Student: The target is the Ubiquitin Mut7-C domain-containing protein from Anaerolineae.

Target sequence: MVEVRVFGALWEHLEPRLELDLERCDVSVADLIARLGIDPAEVGIVTVDGRQSNFDKFVPASCRVCIFPLMSGG

Starting minibinder: QEHVSGNEAADVAEKLQEKGLREISSIAAYMFFYADDPNKIREIKEKYDVKKVLELAEKYASSESMRAFVRMLKRIYGV

Backbone model:
């Protein structure tokens, strides 16, 4: 199971805690973001088991994915 | 030596978010992820009340690893 945590005021309308069974090993971070209905242009940081990840990396079958929005400008 | 990682940042951010502090939650996480960039540290200190962010993070920390996270950021940000 992949545990997903969604943070920040921008996405307060989304479920902040999800558990997903990907069933596959070829689901990317970008694919996961799309499944959640999140606009990738609004994403600031994604972590997989506490380490920053890019969008091309495959999501392990068992991990915690945290998604943080871009910080507001000054 | 304390072991603090992005998992601790996410744990603290989640505690703050559970208290309805969604913006503070994101700021606390970013303070960690940018902690090795002096320019970003300065920008964050100028934009946000980092002392208040860390006070709230400390208040709601529920584990020693979360408290270690807060202590580390206090040292880095000078609060």

All structures and binding effects here are computed predictions, with no measurements behind them.

The first step is A10L, in the binder's helix 1, where alanine only grazes target F7 and C66. What happens?

Tutor: Predicted affinity increases, making this the current lead. Leucine rests against target T47, C66 and F68, probably filling space over these strands that alanine leaves empty. Elsewhere, binder E18 gains a salt bridge to target R17.

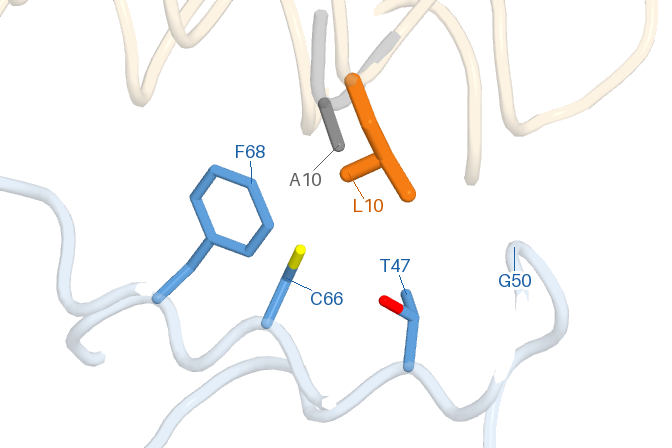
A10L beside target T47, C66 and F68, with the old side chain gray, the new one orange and target residues blue. Only one of the repeated predictions is pictured each time, with dashes for its possible hydrogen bonds; the text counts only contacts that most of the models share.

Student: What about Q17A+Y34Q? Binder Q17 hydrogen-bonds to the target backbone at V6 and G8 and touches F7. Binder Y34, in helix 2, contacts target I45.

Tutor: The pair is predicted to be harmful. Alanine scarcely reaches target F7, and the new glutamine finds no steady partner. Losing the backbone hydrogen bonds is a plausible cause, though neither change is isolated.

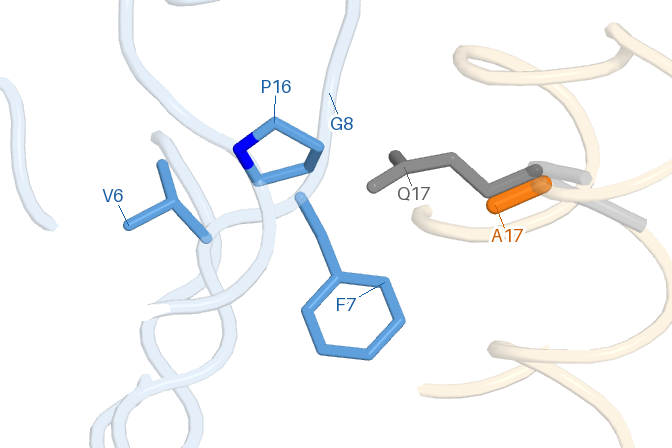
Q17A beside target V6, F7 and G8.

Student: And A13V+Y30H? Binder A13 touches target F7 and F68. Binder Y30 lies against target G44, I45 and M71 and hydrogen-bonds to the backbone of P69.

Tutor: This is predicted to be helpful, and both changes join the current lead. Valine keeps alanine's partners, histidine keeps all of tyrosine's but G44, and binder F33 gains a backbone hydrogen bond to target Q52. Valine may fit more snugly, or the smaller ring may let helix 2 settle.

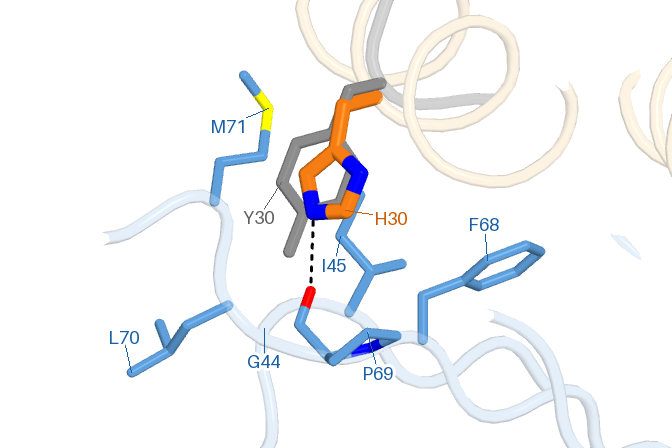
Y30H beside target I45, P69 and M71.

Student: Next is G6S+E18Y+A29V. Binder G6 brushes target G50, E18 pairs with target R17, and A29 sits against target F68.

Tutor: Predicted affinity decreases sharply, and no reliable bound arrangement emerges. Crowding at target F68 or the missing salt bridge could contribute, but there are no contacts to judge by.

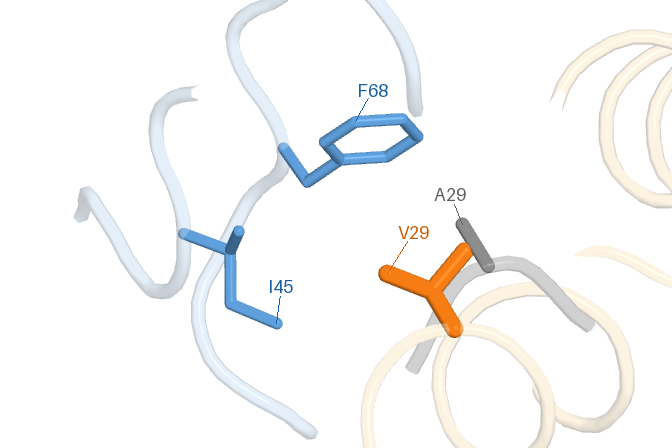
A29V beside target I45 and F68.

Student: How does E14F+R22L+Y34H fare? Binder E14 forms salt bridges with target R5 and R17 and touches F7. Binder R22 lies along target G8, A9 and E12, hydrogen-bonding to G8's backbone. Binder Y34 contacts target I45.

Tutor: It is predicted to be very harmful. Phenylalanine meets target F7, R64 and C66, leucine retains only E12, and histidine stays on I45. Binder D11 also loses its salt bridge to target R64, and Q17 its bond to target G8. Hydrophobic contact apparently cannot replace this polar network.

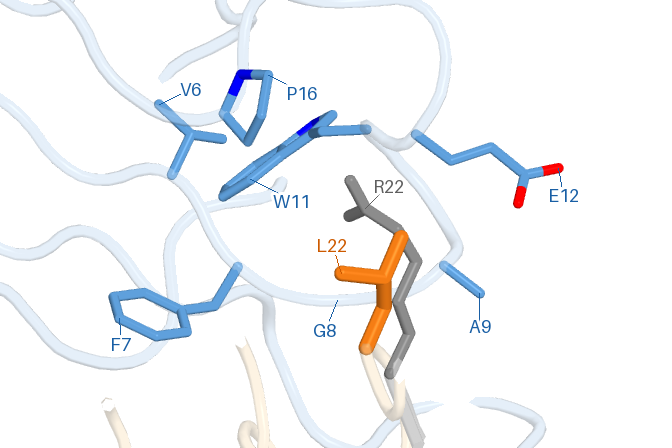
R22L beside target G8, A9 and E12.

Student: What of L10M+V13A? Binder L10 covers target T47, C66 and F68, while V13 touches target F7 and F68.

Tutor: Predicted affinity decreases. Both positions keep their partners, so those contacts don't explain it. The binder's hydrogen bonds from N7 to target G50 and from F33 to target Q52 disappear, perhaps reflecting a shifted fit.

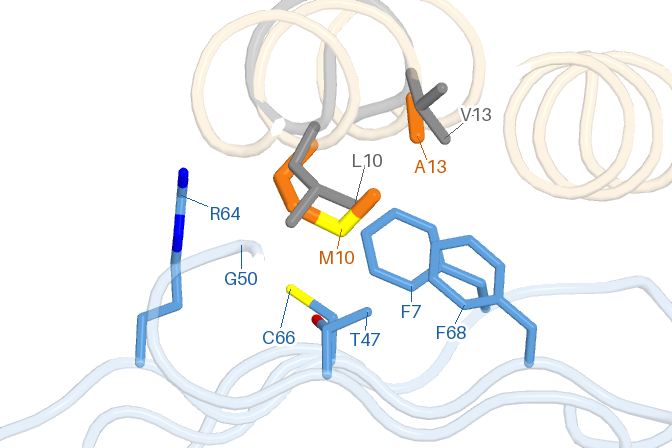
L10M+V13A beside target F7, T47, C66 and F68.

Student: Consider N7E+L10A+K47E. Binder N7 hydrogen-bonds to the target backbone at G50, and L10 covers target T47, C66 and F68. Binder K47, in helix 3, skims the target's tail from M71 to G74.

Tutor: Together they are predicted to be very harmful, leaving no dependable model of the complex. Undoing the earlier leucine gain probably contributes, though the glutamates may matter too.

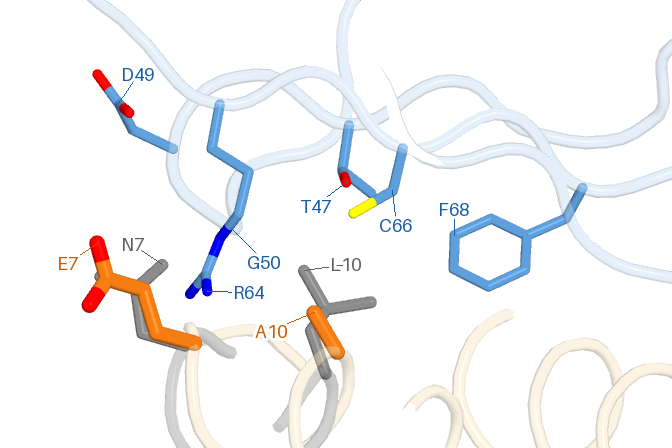
N7E+L10A beside target T47, G50, C66 and F68.

Student: And E18M+H30W+F33T? Binder E18 pairs with target R17. Binder H30 touches target I45 and M71 and bonds to P69's backbone, while binder F33 contacts target T47 and Q52.

Tutor: Predicted affinity decreases greatly. Tryptophan keeps the hydrogen bond and spreads onto target P69 and L70, but methionine has no lasting contact, and threonine meets only target I45. The lost salt bridge and phenylalanine packing may outweigh anything tryptophan adds.

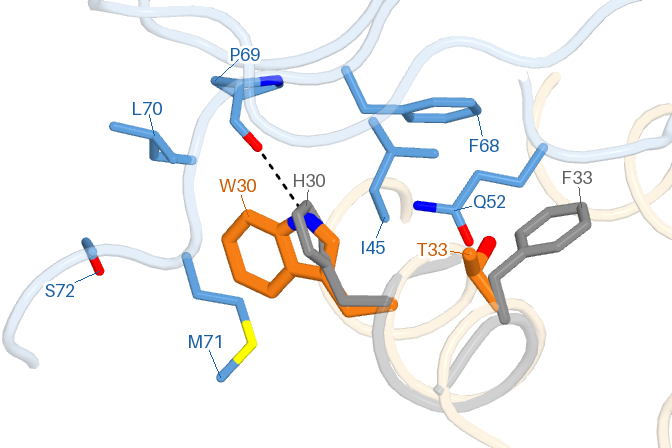
H30W+F33T beside target I45, Q52, P69 and M71.

Student: What does V13F+E14N+R22E do? Binder V13 touches target F7 and F68, E14 pairs with target R5 and R17, and R22 lines target G8, A9 and E12.

Tutor: It is predicted to be very harmful, and the binder's placement becomes uncertain. Phenylalanine may be too bulky, asparagine cannot form salt bridges, and glutamate could repel target E12. These possibilities cannot be separated here.

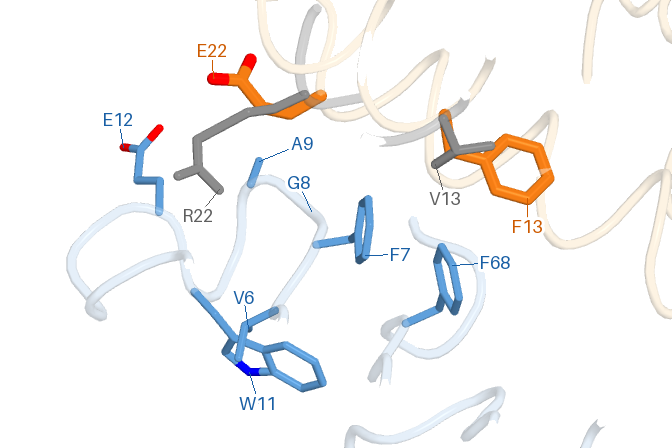
V13F+R22E beside target F7, G8, E12 and F68.

Student: How about R22K+H30K? The old side chains hydrogen-bond to the target backbone, at G8 and P69 respectively.

Tutor: There is a large decrease in predicted affinity, with no trustworthy bound structure. Lysine is positive like arginine, but may reproduce neither the flat shape nor the hydrogen-bonding geometry of the groups it replaces.

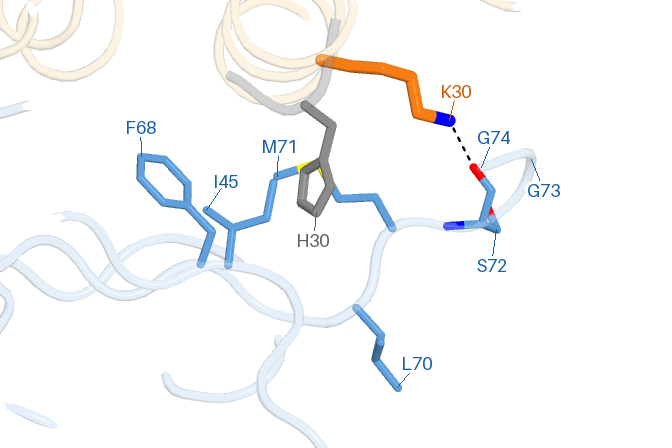
H30K beside target I45, F68 and M71.

Student: Then comes L10R+Q17M+S26T. Binder L10 covers target T47, C66 and F68, Q17 bonds to target V6 and G8, and S26 grazes target G8, F68 and P69.

Tutor: This step is predicted to be very harmful, and the complex cannot be modelled with confidence. Likely liabilities are a charge on a largely hydrophobic patch near target R64 and the removal of glutamine's hydrogen-bonding amide.

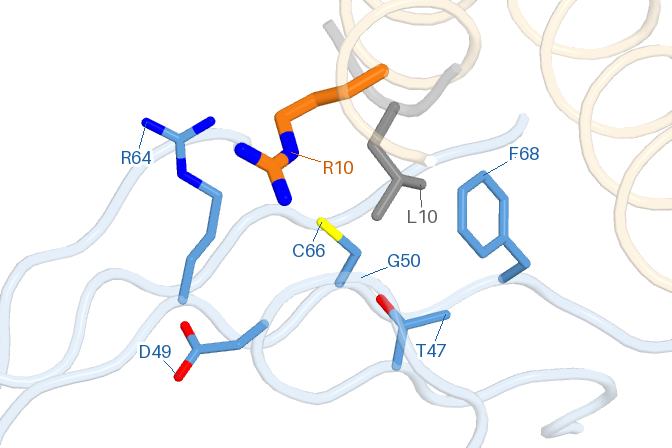
L10R, with the variant laid onto the earlier design's pose, beside target T47, R64, C66 and F68.

Student: What about L10S alone, replacing the leucine against target T47, C66 and F68?

Tutor: Predicted affinity decreases steeply. Serine hydrogen-bonds to target R64, but leucine's packing is gone, and binder V13 loses target F68. The new bond appears a poor trade for hydrophobic burial.

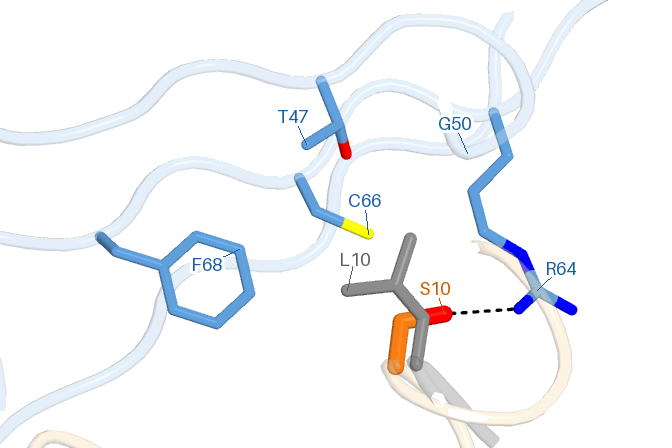
L10S beside target T47, R64, C66 and F68.

Student: And N7D+S25A? Binder N7 bonds to the backbone of target G50, and S25 hardly reaches target F7.

Tutor: The pair is predicted to be harmless but brings no clear gain, so the current lead still carries just A10L+A13V+Y30H. Aspartate keeps the G50 bond and adds a salt bridge and a backbone hydrogen bond with target R64, while alanine has no steady contact. The cost of pulling charges from water may offset the new bonds.

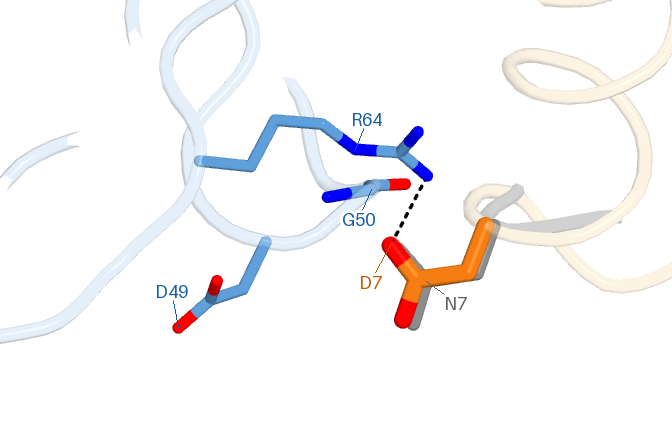
N7D beside target D49, G50 and R64.

Student: Next is H30L+Y48F. Binder H30 touches target I45 and M71 and bonds to P69's backbone. Y48, in a binder loop, also touches target M71.

Tutor: These are predicted to be very harmful. Both positions keep their packing partners, but the P69 bond vanishes and binder L10 loses target T47. That suggests the hydrogen bond matters, although Y48F could share responsibility.

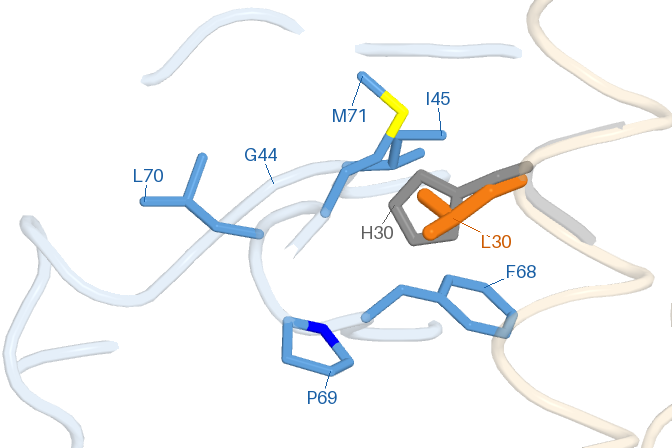
H30L beside target I45, P69 and M71.

Student: How does L10I compare, at the leucine covering target T47, C66 and F68?

Tutor: Predicted affinity decreases. Isoleucine holds T47 and C66 but misses F68. It matches leucine in size, so branching closer to the backbone probably gives it a less suitable shape.

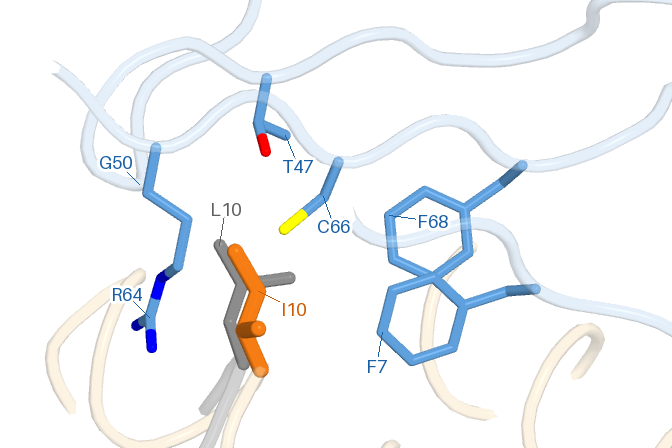
L10I beside target T47, C66 and F68.

Student: What about N7D+S25A+Y34N? Binder N7 bonds to target G50, S25 brushes target F7, and Y34 rests on target I45.

Tutor: Predicted affinity increases, and all three enter the current lead. Aspartate again engages target G50 and R64, while alanine grazes F68 and asparagine grazes I45. Since N7D+S25A alone is neutral, Y34N appears to make the difference in this background. Binder H30 now reaches target G44, so removing the nearby tyrosine may let it settle closer.

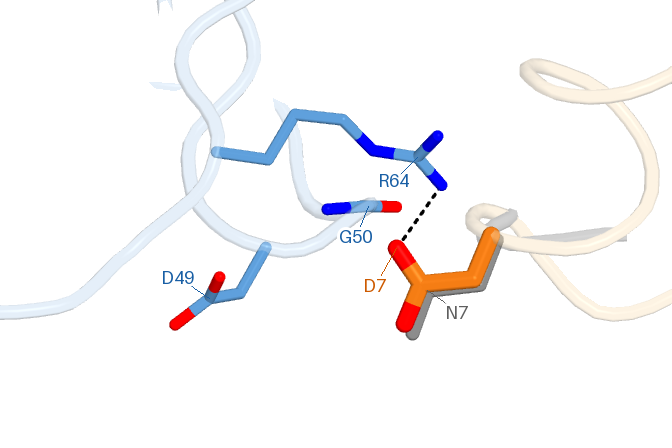
N7D beside target D49, G50 and R64.

Student: And H30T+N34E+E43Y? Binder H30 contacts target G44, I45, L70 and M71 and bonds to P69's backbone. Binder N34 skims target I45, and E43, in helix 3, skims target M71.

Tutor: The combination is predicted to be very harmful. Glutamate touches target I45 and tyrosine target S72, but threonine keeps only I45 and M71. Binder I44 also loses target M71, and Y48 loses target S72. Threonine may be too short to bond to P69, though any of the three could loosen the hold on the tail.

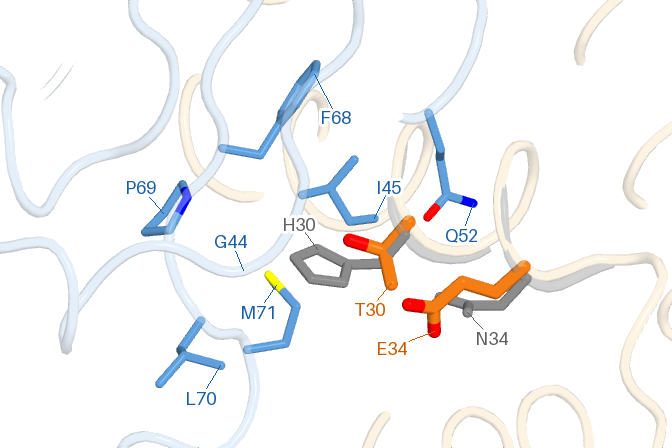
H30T+N34E beside target G44, I45, P69 and M71.

Student: Which design is best overall, and what does this target want?

Tutor: The best carries N7D+A10L+A13V+S25A+Y30H+Y34N. Its predicted affinity is far above the starting design's, and its interface is modelled with confidence.

Final sequence: QEHVSGDEALDVVEKLQEKGLREIASIAAHMFFNADDPNKIREIKEKYDVKKVLELAEKYASSESMRAFVRMLKRIYGV

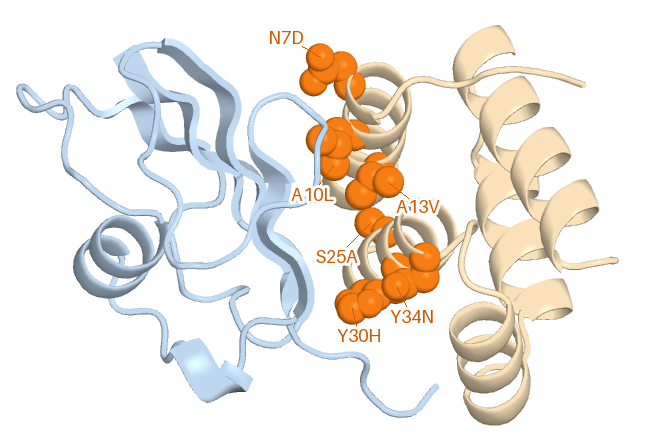
The whole final complex, with the target pale blue, the binder pale orange and side chains that differ from the start as orange spheres.

Tutor: The predictions favor a closely fitted hydrophobic center on target F7, T47, C66 and F68. The clearest evidence is at binder position 10, where leucine beats alanine, isoleucine and especially serine. Binder V13, A29 and F33 complete that patch.

Around it, they favor side chains that hydrogen-bond to the target backbone: binder D7 to G50, Q17 to V6 and G8, R22 to G8, and H30 to P69. The binder's acidic D7 and D11 face target R64, while E14 and E18 serve the patch formed by target R5 and R17. Binder I44, K47 and Y48 hold the target's tail around M71, and position 34 does better with asparagine than tyrosine in the final background.

The predictions argue against small or polar residues at binder position 10. They also disfavor combinations that remove the backbone hydrogen bonds or the acids at binder positions 14 and 18, though the cost of each such change alone remains uncertain. Extra contacts do not by themselves guarantee higher predicted affinity.